Side-chain replacements in a nanobody against a fungal reductase

The starting design is a 126-residue nanobody (VHH) modelled against a putative NADPH-dependent 1-acyldihydroxyacetone phosphate reductase from leotiomyceta, possibly just one domain of it. All structures and binding outcomes here are computed predictions, not measurements.

Target: MAAKQTVLITGCSTGGIGHALALEFQARGLHVFATARSISKMASLEGLPDVTLLSLDVTSEASIAAAVAAVSEDASTGGKLDYLVNNAGGQTLGPLLDFDLKQARDMFEVNVFGAIAAVQAFAPLLIEAKGFVVNLTSITALMYPPWMGE

Starting design: QVQLVESGGGLVQAGGSLRLSCAASGRSISDFSMGWFRQAQGKEREFVATISGSRGSTYYTNSVKGRFTISRDDATNTVYLQMNSLKPEDTAIYYCAAAEIQSRRLFQKASLINYWGQGTQVTVSS

Predicted starting complex, target first:
């Protein structure tokens, strides 16, 4: 039996892009490690076949390490990771001029440092699987021009 | 950081019942998959039951199905294990467990459990 490909998606709270991606990847036959800061925020994904819910705070090294352990020790998927989708923090659409600096720093912690930390921690699993990283959490979420609203 | 405190253990005759409680503090049990493990003298800690945080879905090891019921009360931040038709083989220290994972197969791995209670002794006499 061929093993399913696996994907981990950060930021899968109900109503968001990550949640929609989790549903789409599951429908395409992948095993999905859907993550959010709290598993209660992903209630609509609970019970779906080939979906594993993990708590993951990308700004926490301990939380990232626990998620890596969960993926690597999952014998049913072969302990591999074919895709990492960095979506936590997502795209925050709004004029740059309206940003509070605390809000901007918090966005950097998730969108930039959290994404880097996740890639670094999952890298051994991704390299072993010859996998891919998809970054939806980019600096552009912080740098949108004031008129960008569409 | 969550702290888990079990209670309700004790000595009971075979065929009897006990209800274990696990009071959580520091964080809501809705943040975790909750469950119970047990450890008999000279054996490894083994999975007993788990309950999901959102849907309340339950899963049990085969030897306790139909006899044990796991439940949760979010208002009191407490998880319960109702143990009926107890057998001498159920004698063990019972541990409350919390994991930041929603997977019944992964919850069964003690190494993936993030937080443990102190344990409560259950002794079933023949």
């Amino acid at each position: 039996m061929a093993a399913k490909q696996t994907v981990l998606i950060t930021g899968c709270s109900t109503g968001g892009i990550g949640h929609a991606l989790a549903l789409e990847f599951q429908a395409r036959g992948l095993h999905v490690f859907a993550t959010a800061r709290s598993i209660s925020k992903m209630a609509s994904l609970e019970g779906l076949p080939d979906v594993t819910l993990l708590s993951l705070d990308v700004t926490s090294e301990a939380s990232i390490a626990a998620a890596v352990a969960a993926v690597s020790e999952d014998a049913s998927t072969g302990g591999k990771l074919d895709y990492l989708v960095n979506n936590a923090g997502g795209q925050t659409l709004g004029p740059l001029l309206d940003f509070d600096l605390k809000q901007a720093r918090d966005m950097f912690e998730v969108n930039v440092f959290g994404a880097i930390a996740a890639v670094q921690a999952f890298a051994p699993l991704l390299i072993e699987a010859k996998g891919f990283v998809v970054n939806l959490t980019s600096i552009t979420a912080l740098m949108y021009p004031p008129w960008m609203g569409e | 950081q969550v702290q888990l405190v079990e209670s309700g253990g004790g000595l009971v005759q075979a065929g009897g019942s006990l209800r274990l409680s696990c009071a959580a503090s520091g964080r809501s049990i809705s943040d975790f998959s909750m469950g119970w493990f047990r450890q008999a003298q000279g054996k490894e800690r083994e999975f007993v039951a788990t309950i999901s945080g959102s849907r309340g879905s339950t899963y049990y090891t085969n030897s306790v199905k139909g006899r044990f019921t796991i439940s949760r009360d979010d208002a009191t931040n407490t998880v319960y294990l109702q143990m009926n038709s107890l057998k001498p083989e159920d004698t063990a220290i019972y541990y409350c467990a919390a994991a930041e994972i929603q997977s019944r197969r992964l919850f069964q791995k003690a190494s993936l459990i993030n937080y443990w209670g102190q344990g409560t002794q259950v002794t079933v006499s023949s």

Numbering runs sequentially along each chain, not by an antibody scheme. The binder's CDR3 pairs backbone to backbone with a target strand at L53 and S55, and reaches the target's helical A69, A70 and E73 and the neighboring D74 and S76. CDR2 gathers around the target's loop residue E46, while CDR1 meets target S38. Every replacement below is in the binder, and each candidate is built on and compared with the running best, initially the starting design.

1. Binder K109, in CDR3, only grazes target E73. What does K109R do?

Prediction: Binding is computed to be much weaker, and the model cannot place the binder reliably. Both side chains are positive, and so faint a contact does not explain the loss. The starting design stays.

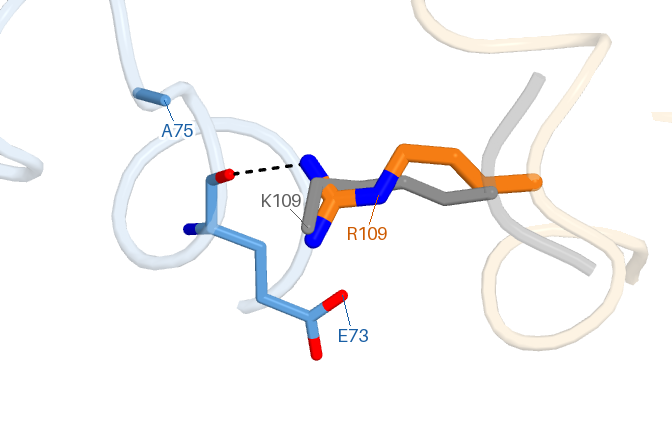
K109R near target E73 and A75, with the old side chain gray, the new one orange and target residues blue. Each close-up shows one of several predicted models, with close polar atoms joined by dashes; the discussion ignores those that don't recur across predictions.

2. Binder S33 in CDR1 brushes target I39, while S52 in CDR2 and S111 in CDR3 hydrogen-bond to target E46 and E73, respectively. How does S33I+S52T+S111E fare?

Prediction: It comes out far behind, with no dependable binding pose. A glutamate beside target E73 may be repelled, but the three effects cannot be separated.

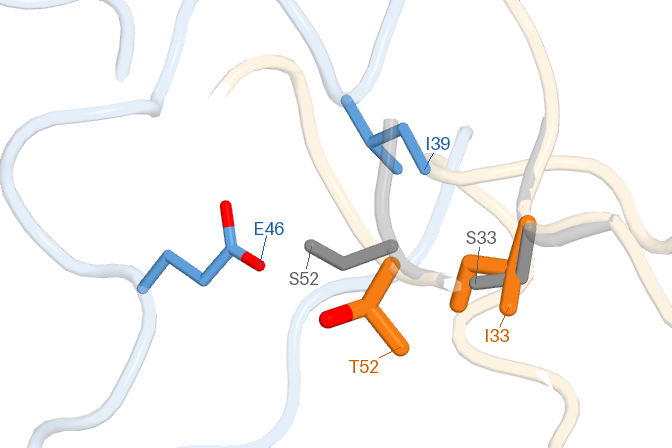
S52T and S33I laid onto the earlier design's pose, with target I39 and E46.

3. Binder R105, in CDR3, forms a salt bridge with target D74 and hydrogen bonds with target T52 and S76. What follows from R105T?

Prediction: The replacement is computed to be unfavorable, and the pose becomes uncertain. Threonine is short and neutral, so it probably cannot replace arginine's reach or charge.

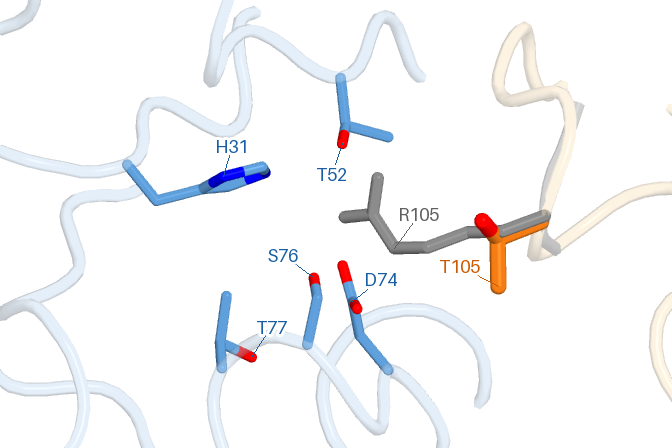
R105T with target T52, D74 and S76.

4. Binder L112, in CDR3, rests against the target helix at A69, A70 and E73. What is the effect of L112G?

Prediction: Predicted binding is far weaker, with no settled pose. Glycine likely leaves the small nonpolar patch formed by the two alanines uncovered.

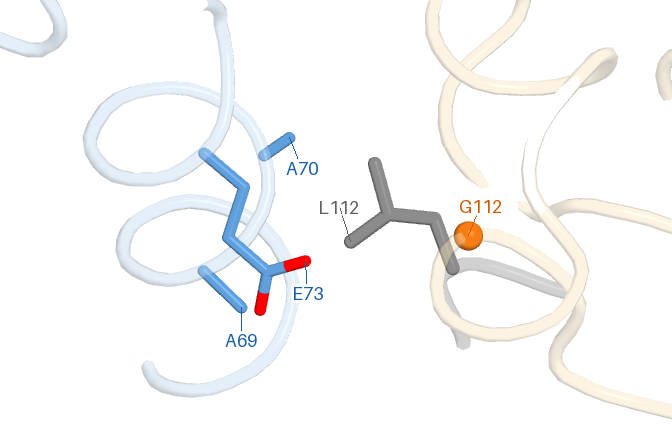
L112G laid onto the earlier design's pose, with target A69, A70 and E73.

5. In CDR3, binder E100 hydrogen-bonds to target S55, I101 touches target L54 and A70, and L112 covers the alanine patch. How does E100W+I101L+L112V compare?

Prediction: It is greatly inferior by the score and cannot be positioned with confidence. Tryptophan may crowd the strand pairing, or valine may fall short of the helix; no single replacement can be blamed.

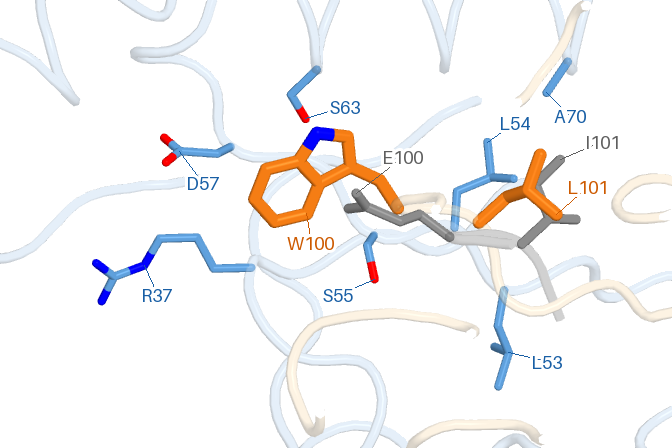
E100W and I101L with target residues including L54, S55 and A70.

6. Binder R55, in CDR2, lies against target E46 and hydrogen-bonds with it. What happens with R55G?

Prediction: It is predicted to be damaging, and the placement is unreliable. Glycine removes a positive side chain beside an acidic one and may also loosen the loop.

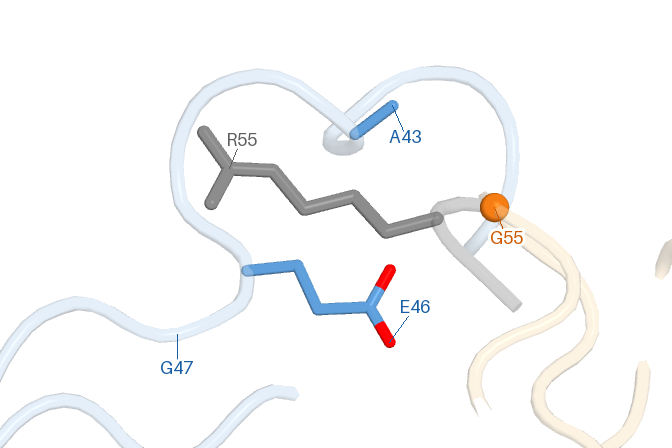
R55G with target A43, E46 and G47.

7. Binder Q102, in CDR3, touches target I39 and L53 and pairs with the backbone of L53. What does Q102V do?

Prediction: It comes out far ahead and becomes the running best. Valine keeps these contacts and adds one with target E46, while binder K109 settles against target E73. A compact, nonpolar side chain that favors strand geometry plausibly suits this spot between an isoleucine and a leucine.

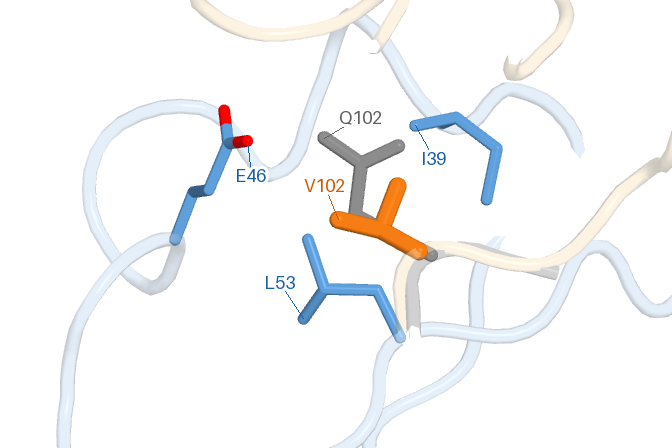
Q102V with target I39, E46 and L53.

8. Binder L106, in CDR3, leans on target D74. How does L106Y fare?

Prediction: It is computed to be highly unfavorable, with no trustworthy pose. The larger, rigid ring may not fit where leucine does. The Q102V design remains the running best.

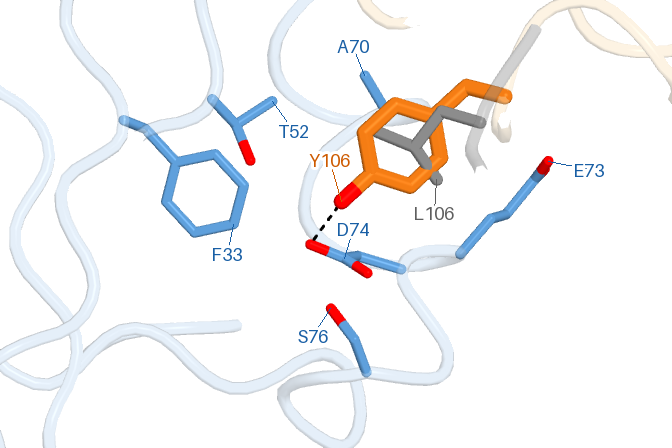
L106Y with target residues including A70, E73 and D74.

9. Binder R55 now hydrogen-bonds to the backbone of target A43 besides engaging E46. Binder V102 touches target I39, E46 and L53, and R105 holds target D74 and S76. What comes of R55V+V102M+R105N?

Prediction: Predicted binding is weaker. V55 keeps its backbone bond and contact with E46 but loses A43, M102 keeps I39 and L53 but loses E46, and N105 makes no lasting contact. The lost salt bridge is a plausible cause, consistent with R105T, though it is not isolated here.

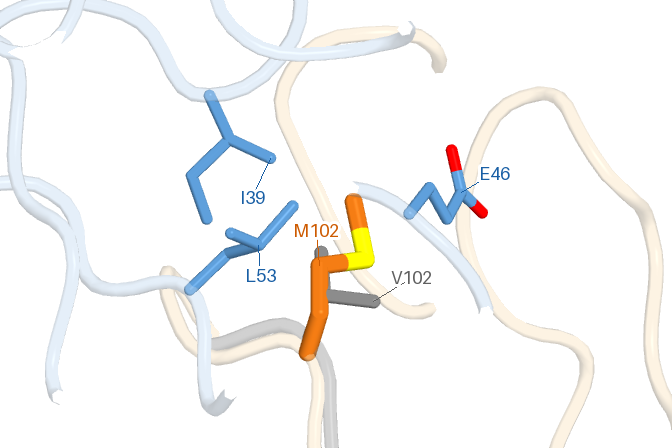
V102M with target I39, E46 and L53.

10. Binder D31 in CDR1 hydrogen-bonds to target S38. In CDR3, E100 bonds to target S55 and N114 skims target A66. How does D31V+E100Y+N114L compare?

Prediction: It falls far behind, and the model finds no convincing arrangement. Removing two carboxylates that face serines may be costly, but their shares and that of N114L are unknown.

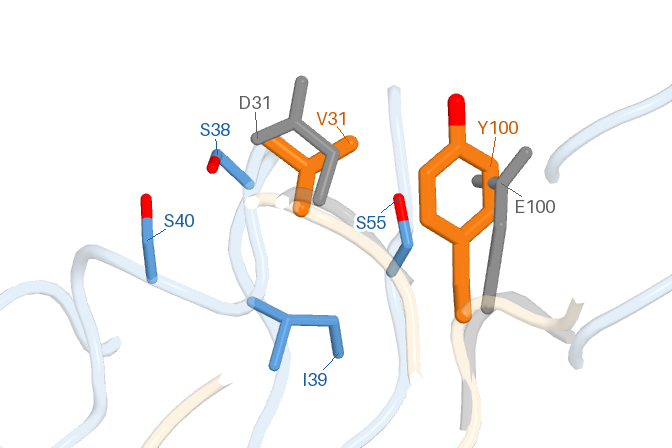
E100Y and D31V laid onto the earlier design's pose, with target S38, S40 and S55.

11. Binder L112 still sits against target A69, A70 and E73. What does L112F do?

Prediction: It is predicted to be severely damaging, leaving the pose in doubt. Phenylalanine is also nonpolar, so size and shape seem to matter as well.

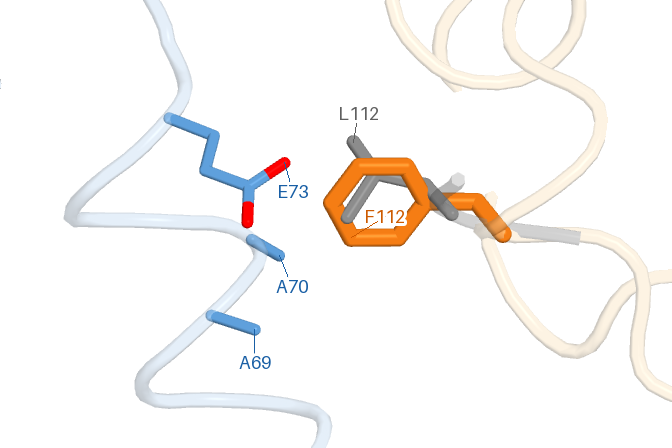
L112F with target A69, A70 and E73.

12. At the same binder leucine, facing the same helix, what is the effect of L112E?

Prediction: Binding is computed to be much weaker, without a reliable pose. A carboxylate beside two alanines and target E73 would presumably be both poorly solvated and repelled.

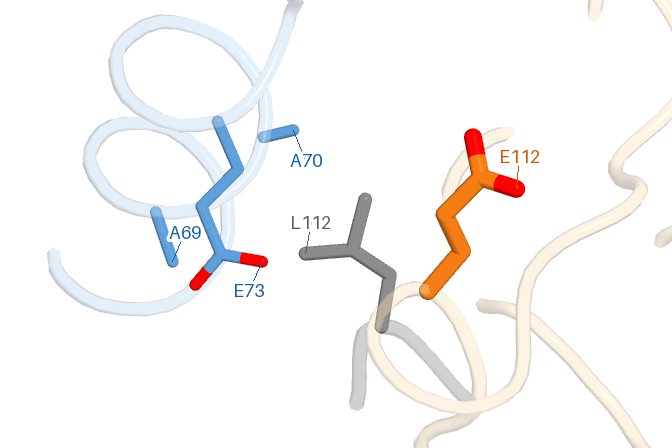
L112E laid onto the earlier design's pose, with target A69, A70 and E73.

13. Binder E100 engages target S55 through both backbone and side chain. What follows from E100D?

Prediction: It is inferior by the score. Aspartate keeps the backbone pairing and still touches S55, but the side-chain hydrogen bond disappears. The charge is unchanged, so the shorter reach is the likely cause.

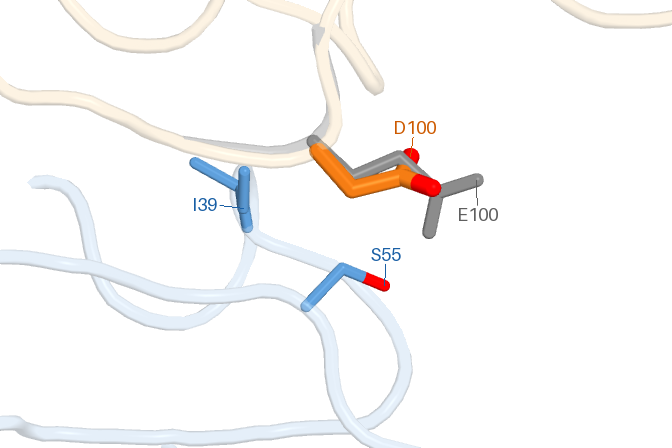
E100D with target I39 and S55.

14. Binder S54 in CDR2 hydrogen-bonds to target E46. In CDR3, I101 touches target L54 and S111 hydrogen-bonds to target E73. How does S54T+I101L+S111K fare?

Prediction: The combination is predicted to be advantageous and takes over as the running best. T54 keeps the E46 bond and adds contact with target I39 and A43, L101 still touches target L54, and K111 forms a salt bridge with E73. The added methyl group and the charge pairing may both help, but none of the three replacements is tested alone.

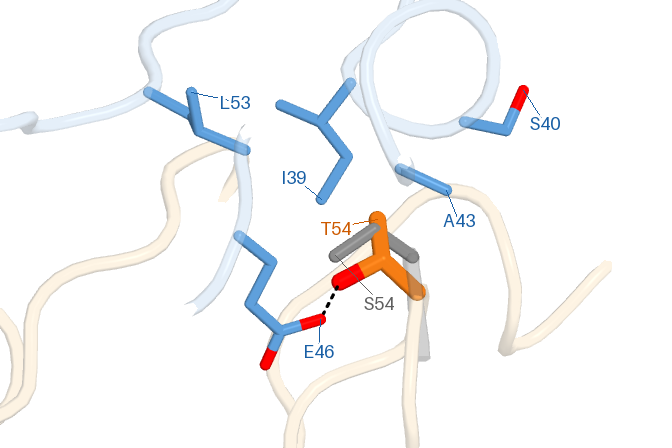
S54T with target I39, A43 and E46.

15. Binder G53, in CDR2, has no persistent contact with the target. What does G53P do?

Prediction: It is computed to be favorable and is carried forward. Proline rests against target E46, binder T54 gains a backbone bond to E46, and binder D31 gains bonds to target S40. In exchange, binder T54 leaves target I39, and binder R55 and S57 lose their bonds to target A43 and E46, respectively. Proline probably stiffens the loop in a useful shape.

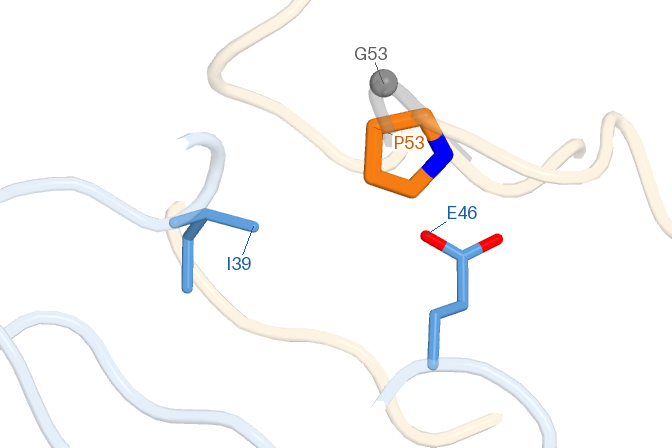
G53P with target I39 and E46.

The best design overall carries G53P+S54T+I101L+Q102V+S111K. Its predicted binding is far stronger than that of the starting design, and its interface is modelled with confidence.

Final design: QVQLVESGGGLVQAGGSLRLSCAASGRSISDFSMGWFRQAQGKEREFVATISPTRGSTYYTNSVKGRFTISRDDATNTVYLQMNSLKPEDTAIYYCAAAELVSRRLFQKAKLINYWGQGTQVTVSS

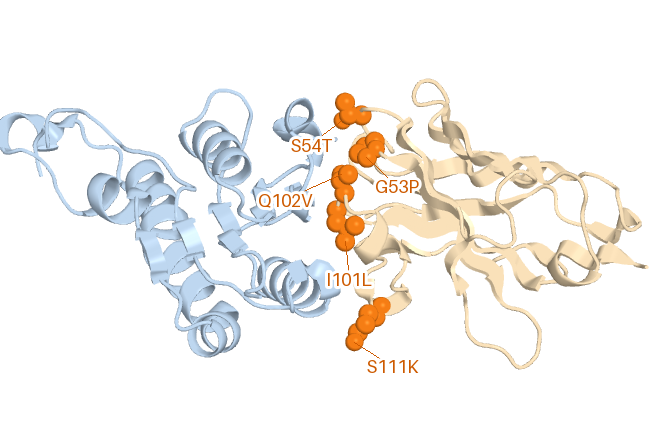
The whole final complex, with the target pale blue, the binder pale orange and side chains that differ from the start as orange spheres.

Along the target strand at L53 and S55, the predictions favor backbone pairing, with a compact nonpolar valine at binder position 102 and a full-length glutamate at 100. Around target E46 they favor a CDR2 rich in hydrogen-bond donors: S52, T54 and R55, with proline at 53. Binder D31 supplies an acceptor for target S38 and S40.

At the target's acidic E73 and D74, the favored design offers positive side chains: arginine at binder position 105 and lysines at 109 and 111, the last supported only in combination. Leucines at binder positions 106 and 112 cover the adjoining helix surface. The predictions argue against glycine, phenylalanine or glutamate at 112, tyrosine at 106, short neutral residues at 105 and glycine at 55, and even against the conservative-looking E100D and K109R.